The starting design is a 70-residue minibinder that lays two helices against a HAD family hydrolase from Planctomycetota.

Target: MRLILEMDGPVVDVEPAVWAAYTAAASEAGVPRLDRAEFWRRFRIGDPAGRWVPGAAASKVPEFVRRFEARCELDECLELCAAQAETTTALIGLKRRAELVLVTVGLNKAARQRVLDREKLSEFFTRMLGLPGQPHLRAAPLRELHLMEGKTLICAASPALVQAAAGAGIPAVGIGQGIATTKRLTQAGASATFLTLAALDEDFDQGCPVLSAAHLVPGRPRVASPFGSLRARSEEADE

Starting design: MRKKIIRFILKIITIILNILDDFMEYLDEQIDNSKDESEKEKYKKLLKIAQELQSFFKSLYRFFQQKLRR

Folding the sequences together gives this model.
Amino acid sequence: MRLILEMDGPVVDVEPAVWAAYTAAASEAGVPRLDRAEFWRRFRIGDPAGRWVPGAAASKVPEFVRRFEARCELDECLELCAAQAETTTALIGLKRRAELVLVTVGLNKAARQRVLDREKLSEFFTRMLGLPGQPHLRAAPLRELHLMEGKTLICAASPALVQAAAGAGIPAVGIGQGIATTKRLTQAGASATFLTLAALDEDFDQGCPVLSAAHLVPGRPRVASPFGSLRARSEEADE
Amino acid sequence: MRKKIIRFILKIITIILNILDDFMEYLDEQIDNSKDESEKEKYKKLLKIAQELQSFFKSLYRFFQQKLRR
């Protein structure tokens, strides 16, 4: 089995980079700012950029957006990223079950590689795949991986990757720890969602009750849960 | 048995966090569309409460996630 994991969010926390890009872009464009928590919330739900800078003249919003998008890809912003608290433990568990391929829709692969090396995460992945900036071109590199032997599952943290997976005919789950809410990922077409990579690893450890119920892997959950993504298992407690 | 209980708690917290995201999105829309300053202020107060609840449940999620790994 092959797991394609989105770097930005589930593997590394990008909130500090996005916040730094936001504050600098807002200052440069001369537009008002939200506080950090409010900005991150509106960013994650996919609000239009005008709602990140309320009170700004409409003519200034495109300038703010151009600066924000450029700054999100600067080395100085990306270097603020760090591994999520449970990233290493989750990757150890997932690597026992699958080949791990890292993917990003971000353009600055070199800075992202340096972050992985700094966080000592590079050893978990057979490669890093940088997808093209144009949405209609993203499916082809993913489709090439899917034609390789074995089943492929995409673990997406962005609507962009969920959509690229659909274009490639590859099943996708959403990981809600990152740049998009689980609602946004479901609306983009994710067949199931997990809050973190650790939660995905736990589903594998339990015999895939959530993944099987979503028809993403062979097999059935032992008990269907009335709570959707919640599971009661008859598995022995580890303690 | 104890891990089953922790897993259940984590799934409940996940549902709560998703509901809070949806609720805060709804509140944002009400604030932006309201023409009544008194009603707008009520929604802003609810939004603050929802943010505090979200912070609490994120911390609780992290606490139980760590317990599951022991």

The first helix makes mostly charged contacts. Its Asp21, Glu25, Asp28 and Asp32 form salt bridges with a basic patch made of target Arg41, Arg42, Arg44, Arg51 and Lys183, while its Arg7 pairs with target Glu202 and Asp205. On the second helix, Tyr61, Gln65 and Leu68 rest against target Leu195, Ala198 and Glu202, respectively.

All structures and outcomes here are computed predictions, not laboratory measurements. Each mutant is built from and compared with the baseline, the best design so far.

## Mutant 1: Q51D

Binder Gln51, on the second helix, only grazes target Glu38 and Arg41. Changing it to aspartate is predicted to weaken binding, and the starting design remains the baseline. The mutant has no reliable pose. Repulsion from target Glu38 is possible in this setting, but the contacts do not establish a cause.

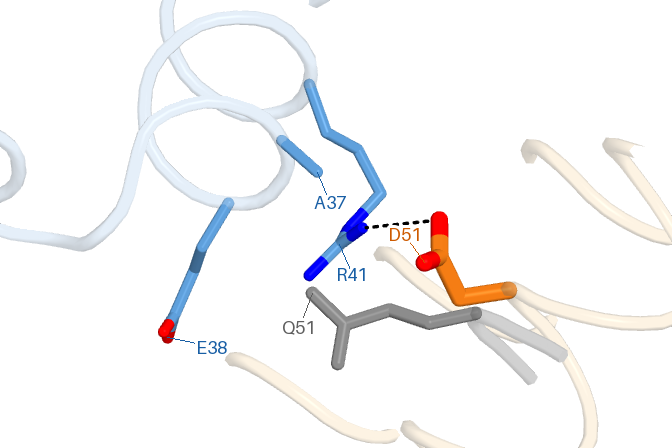
Q51D beside target Ala37, Glu38 and Arg41, with the old side chain in gray, the new one in orange and target residues in blue. In every panel, a dashed line is a polar contact in that particular model; some don't hold up in repeat predictions, and the text doesn't count them.

## Mutant 2: M1W, K4Y and D28K

Binder Met1 and Lys4 have no lasting target contact, whereas Asp28, on the first helix, forms salt bridges with target Arg41 and Arg42. With all three changed, the modelled interaction gets much weaker, and the mutant is set aside. No dependable pose emerges. Placing lysine beside arginines is a likely cost, although that change is not tested alone.

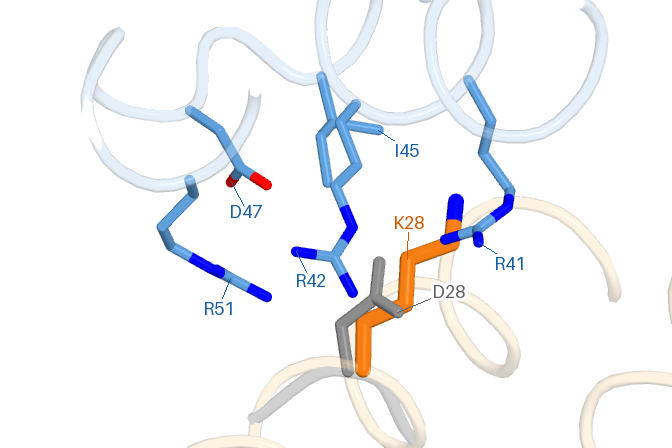
D28K overlaid on the baseline pose, near target Arg41, Arg42 and Arg51.

## Mutant 3: D32Y and Y61S

Asp32 on the binder's first helix pairs with target Arg51, and Tyr61 on its second lies against target Leu195. Together the changes are predicted to weaken binding greatly, so neither is kept. The binder's placement becomes uncertain. Removing the acid, shrinking the aromatic side chain, or both could be responsible.

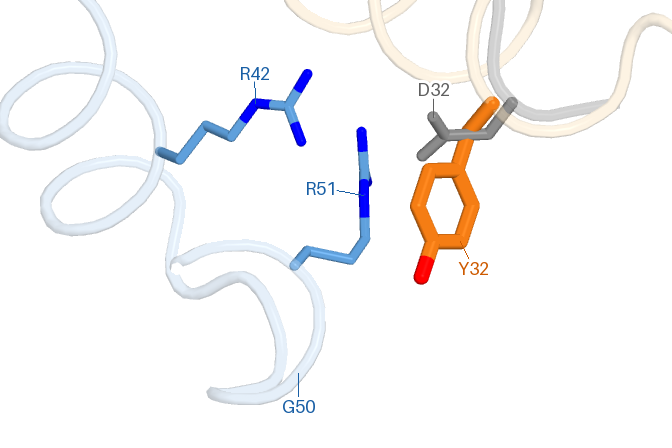
D32Y overlaid on the baseline pose, with target Arg42, Gly50 and Arg51.

## Mutant 4: Y61F

This change removes only the hydroxyl from binder Tyr61, the residue resting on target Leu195. The modelled interaction gets far weaker, and tyrosine stays. The mutant cannot be placed reliably. The hydroxyl appears to matter, but it has no identified hydrogen bond to the target, so the contacts leave the loss unexplained.

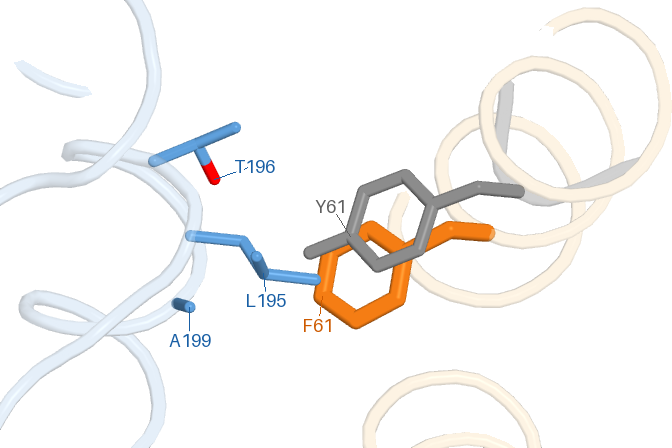
Y61F with target Leu195, Thr196 and Ala199.

## Mutant 5: M1G, L17F and L68F

In the binder, Met1 has no stable partner, Leu17 on the first helix brushes target Leu195, and Leu68 on the second leans on target Glu202. The combination is predicted to weaken binding and is discarded. There is no trustworthy pose to inspect. Either phenylalanine may be too bulky for its site, but the three effects cannot be separated.

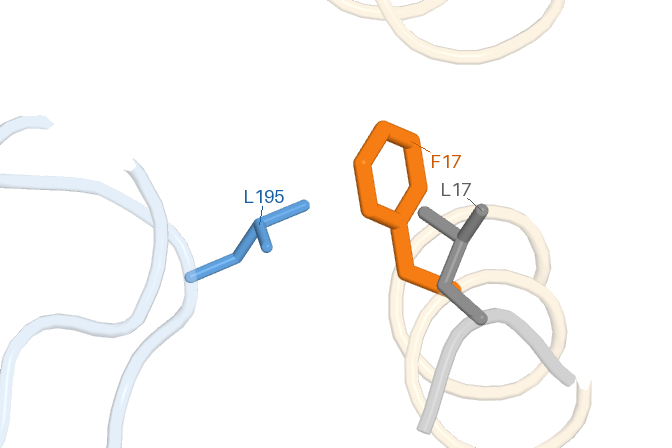
L17F next to target Leu195.

## Mutant 6: R62I

Binder Arg62, on the second helix, makes marginal contact with target Glu86. With isoleucine here the modelled interaction gets stronger, and this mutant becomes the baseline. Ile62 also just skims that glutamate, but the pose shifts and binder Arg69 gains a salt bridge to it. The benefit may therefore be indirect, with a shorter, uncharged side chain letting the helix settle differently.

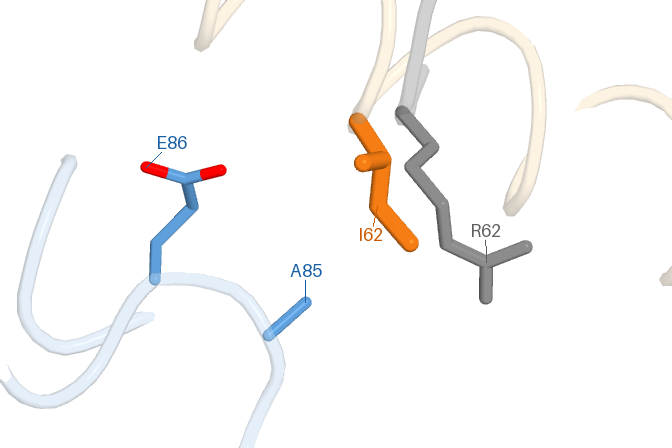
R62I beside target Ala85 and Glu86.

## Mutant 7: Q51D

In the shifted pose, binder Gln51 lightly touches target Ala37 and Arg41. Aspartate is now predicted to weaken binding sharply, and the baseline keeps glutamine. Again no reliable pose results. Such light contacts do not account for so large a loss, which suggests that the added charge is poorly tolerated in these surroundings.

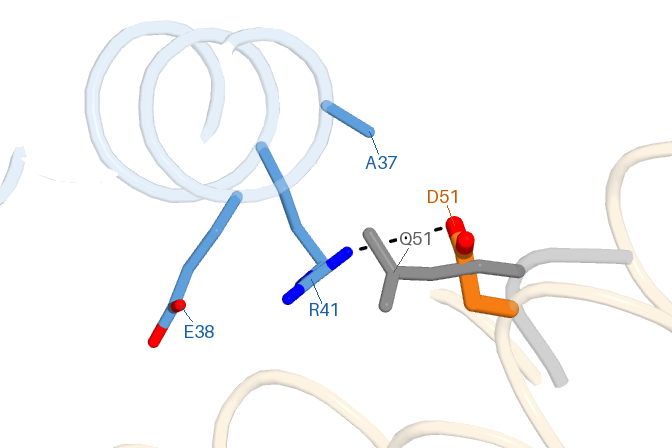
Q51D with target Ala37, Glu38 and Arg41.

## Mutant 8: D28E and Q51R

Binder Asp28 pairs with target Arg41 and lies against Arg42, while binder Gln51 sits at the edge of target Ala37 and Arg41. The double change makes the modelled interaction much weaker and is dropped. The pose is unresolved. The longer acid may fit poorly, or the new arginine may repel target Arg41; neither explanation is isolated.

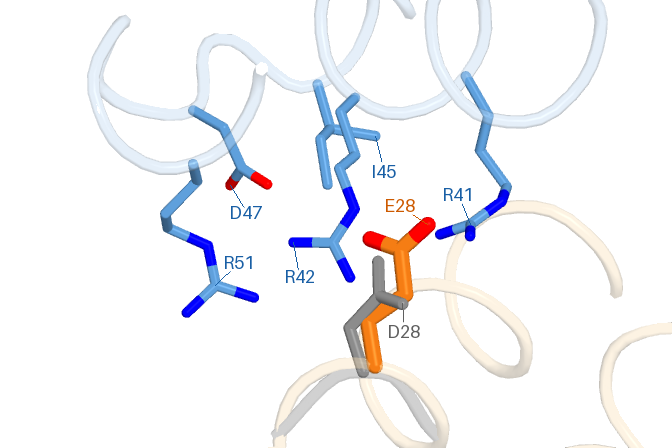
D28E overlaid on the baseline pose, near target Arg41, Arg42 and Ile45.

## Mutant 9: D22N

Asp22, on the binder's first helix, only just reaches target Lys183. Replacing the acid with its neutral amide is predicted to weaken binding, so aspartate is retained. Asn22 keeps the faint contact, but binder Asp21 and Arg69 lose their salt bridges to target Arg44 and Glu86, and binder Glu25 leaves target Ile45. The negative charge may help orient the helix over the basic patch without forming a salt bridge itself.

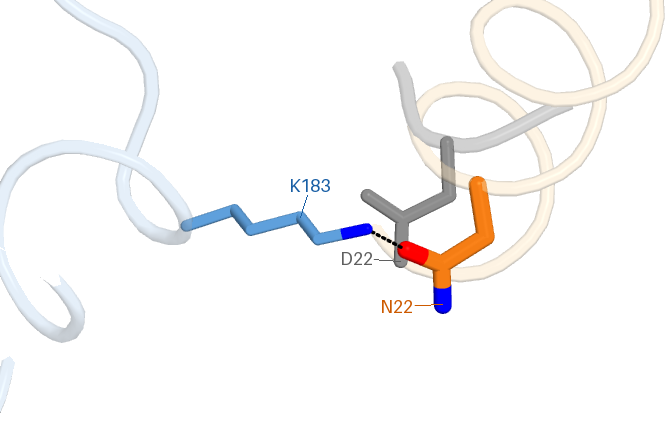
D22N near target Lys183.

## Mutant 10: D28L, Q65M and Q66A

Binder Asp28 engages target Arg41 and Arg42. On the second helix, Gln65 rests on target Ala198 and Gln66 hydrogen-bonds to target Glu86. Changing all three is predicted to strengthen binding, and they join R62I in the baseline.

Leu28 lies against target Glu38, Arg41 and Arg42, Met65 spreads across target Ala198, Ala199 and Glu202, and Ala66 has no persistent contact. Binder Asp21 switches its salt bridge from target Arg44 to Arg41. Binder Leu47 meets target Glu38 and binder Gln51 hydrogen-bonds to the backbone of target Ala37, although binder Asn18 loses its bond to target Thr182. Broader nonpolar packing, including against the carbon stems of charged residues, plausibly outweighs the lost polar contacts, but the credit belongs to the group.

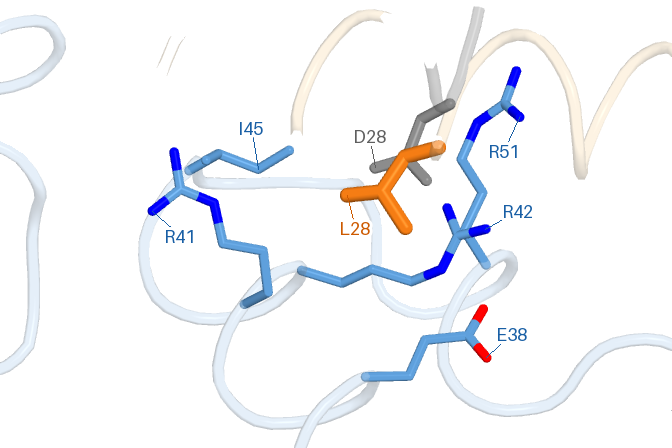
D28L among target Glu38, Arg41, Arg42, Ile45 and Arg51.

## Mutant 11: L68Y

Binder Leu68, near the end of the second helix, sits against target Glu202. With tyrosine the modelled interaction gets weaker, and leucine stays. Tyr68 keeps the packing and adds hydrogen bonds to target Glu202 and Gln206. However, binder Arg7 and Arg69 lose salt bridges to target Glu202 and Asp205, respectively. Those losses may outweigh both the new bonds and the departure of binder Arg69 from the like-charged target Arg97.

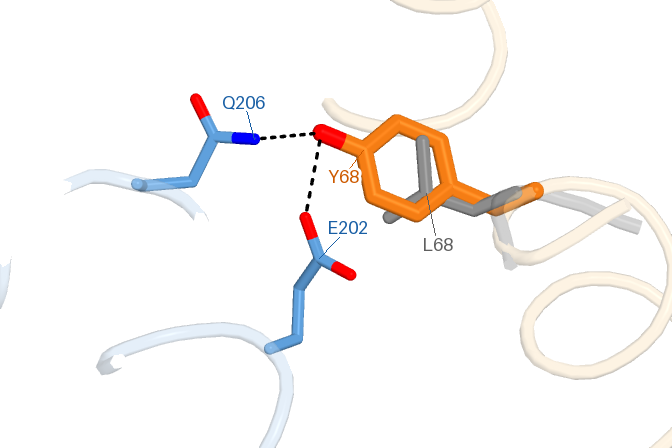
L68Y beside target Glu202 and Gln206.

## Mutant 12: K44R and Q51N

On the binder's second helix, Lys44 scarcely reaches target Glu38, while Gln51 contacts target Ala37 and hydrogen-bonds to its backbone. The pair of changes makes the modelled interaction stronger, and both are carried forward. The binder's new Arg44 forms a salt bridge with target Glu38, whereas the shorter Asn51 only brushes target Ala37. The salt bridge is a plausible source of the gain, though neither change is tested separately.

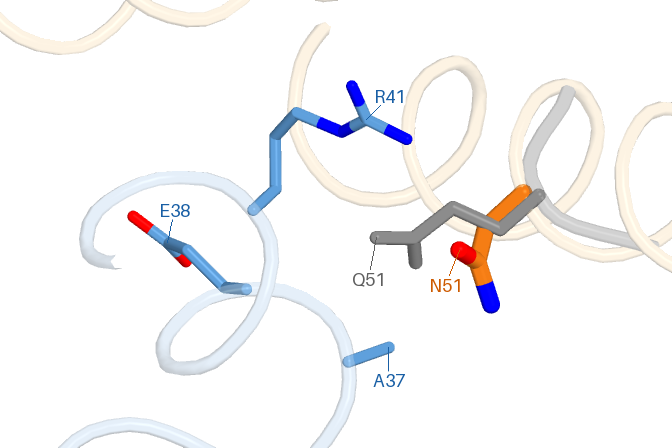
Q51N with target Ala37, Glu38 and Arg41.

## Mutant 13: N51D

Binder Asn51, in light contact with target Ala37, is changed to the similarly sized aspartate. Predicted binding is about the same, and the baseline keeps asparagine. Asp51 settles against that alanine. Its earlier penalty thus seems to depend on context: here it replaces asparagine rather than glutamine, and binder Arg44 may offset the charge of target Glu38.

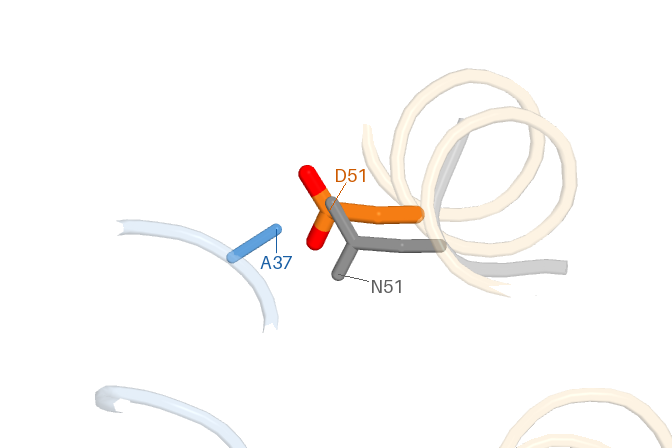
N51D next to target Ala37.

## Mutant 14: Q54Y

Binder Gln54, midway along the second helix, hydrogen-bonds to target Arg41. Tyrosine here is predicted to strengthen binding and enters the baseline. Tyr54 lies against target Arg41 and hydrogen-bonds to target Arg44.

Binder Leu17 now rests on target Leu195, binder Asn18 regains its bond to target Thr182, and binder Asp21 recovers its salt bridge to target Arg44. Binder Lys58 no longer sits close to that arginine's like charge, although binder Arg69 loses a salt bridge to target Asp205. Tyrosine probably suits the arginine pair by offering both a flat packing surface and a polar tip.

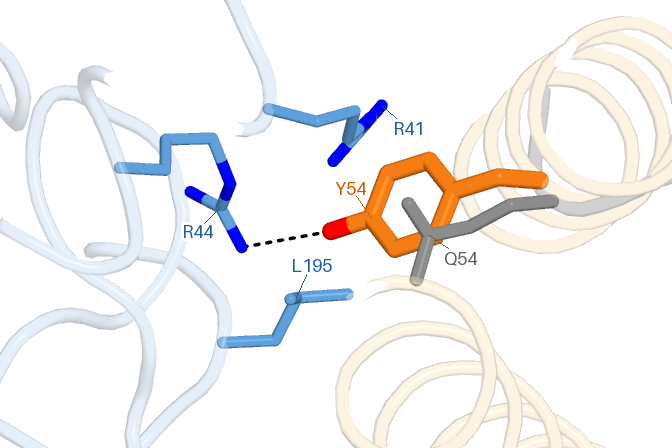
Q54Y with target Arg41, Arg44 and Leu195.

## Mutant 15: L17I

Binder Leu17 contacts target Leu195 from the first helix. Isoleucine leaves the modelled interaction essentially unchanged and is not adopted. Ile17 makes the same contact, suggesting that either branched side chain of this size can serve.

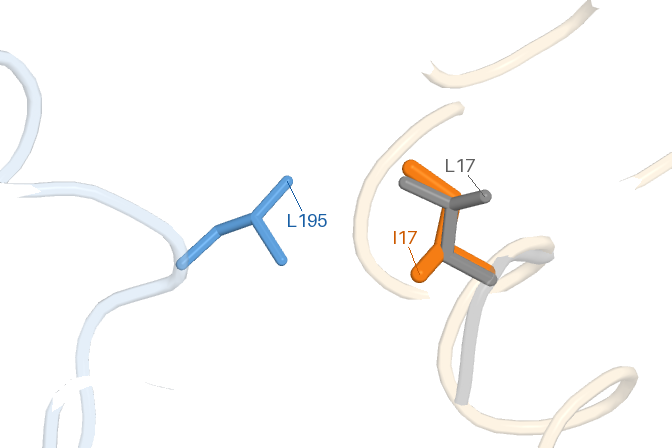
L17I beside target Leu195.

## Mutant 16: K35S and K48R

Binder Lys35, in the loop between the helices, has no regular target partner, while Lys48 on the second helix pairs with target Asp35. Predicted binding stays about level, and the baseline stands. Ser35 remains unengaged and Arg48 preserves the salt bridge, which probably explains the similar result. Binder Arg69 loses a hydrogen bond to the backbone of target Thr89 without evident net cost.

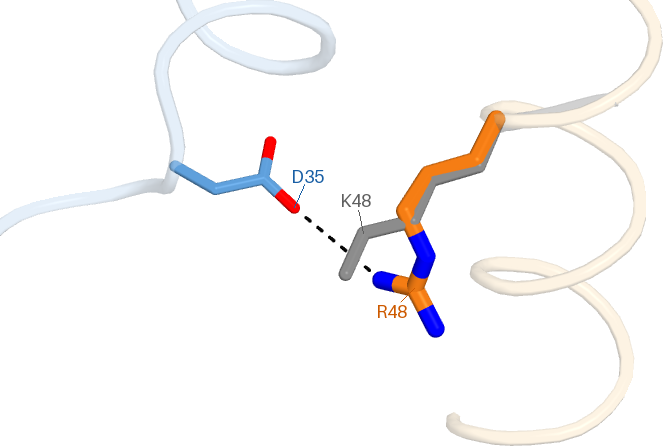
K48R near target Asp35.

## The final design and the target's preferences

Mutant 14 is the best design overall, carrying D28L, K44R, Q51N, Q54Y, R62I, Q65M and Q66A. Its modelled interaction is far stronger than that of the starting design, and its interface is predicted with confidence.

Final design: MRKKIIRFILKIITIILNILDDFMEYLLEQIDNSKDESEKEKYRKLLKIANELYSFFKSLYIFFMAKLRR

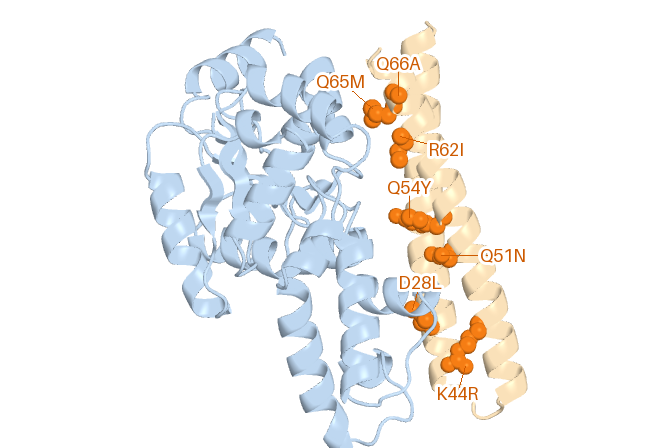
The final complex, with the target in pale blue, the binder in pale orange and side chains that differ from the start as orange spheres.

At the target's basic patch, the predictions favor a mixture of acids and packing side chains. Binder Asp21, Glu25 and Asp32 supply salt bridges, with an acid also preferred at position 22. Binder Leu28 covers target Glu38, Arg41, Arg42 and Ile45, and binder Tyr54 engages target Arg41 and Arg44. Nearby, positive residues at binder positions 44 and 48 complement target Glu38 and Asp35.

Along the target surface from Leu195 to Glu202, the favored binder has leucine or isoleucine at 17, tyrosine at 61, methionine at 65 and leucine at 68, with its Arg7 and Arg69 pairing with target acids. Binder Ile62 rests on target Ala85. Of the adopted changes, only R62I and Q54Y are supported individually.

The predictions argue against removing the hydroxyl of binder Tyr61, neutralizing its Asp22 or putting tyrosine at 68. Aspartate at binder position 51 is at best neutral. Lysine or glutamate at 28, tyrosine at 32, arginine at 51 and phenylalanine at 17 or 68 also warrant caution, though each appears only in combination with other changes.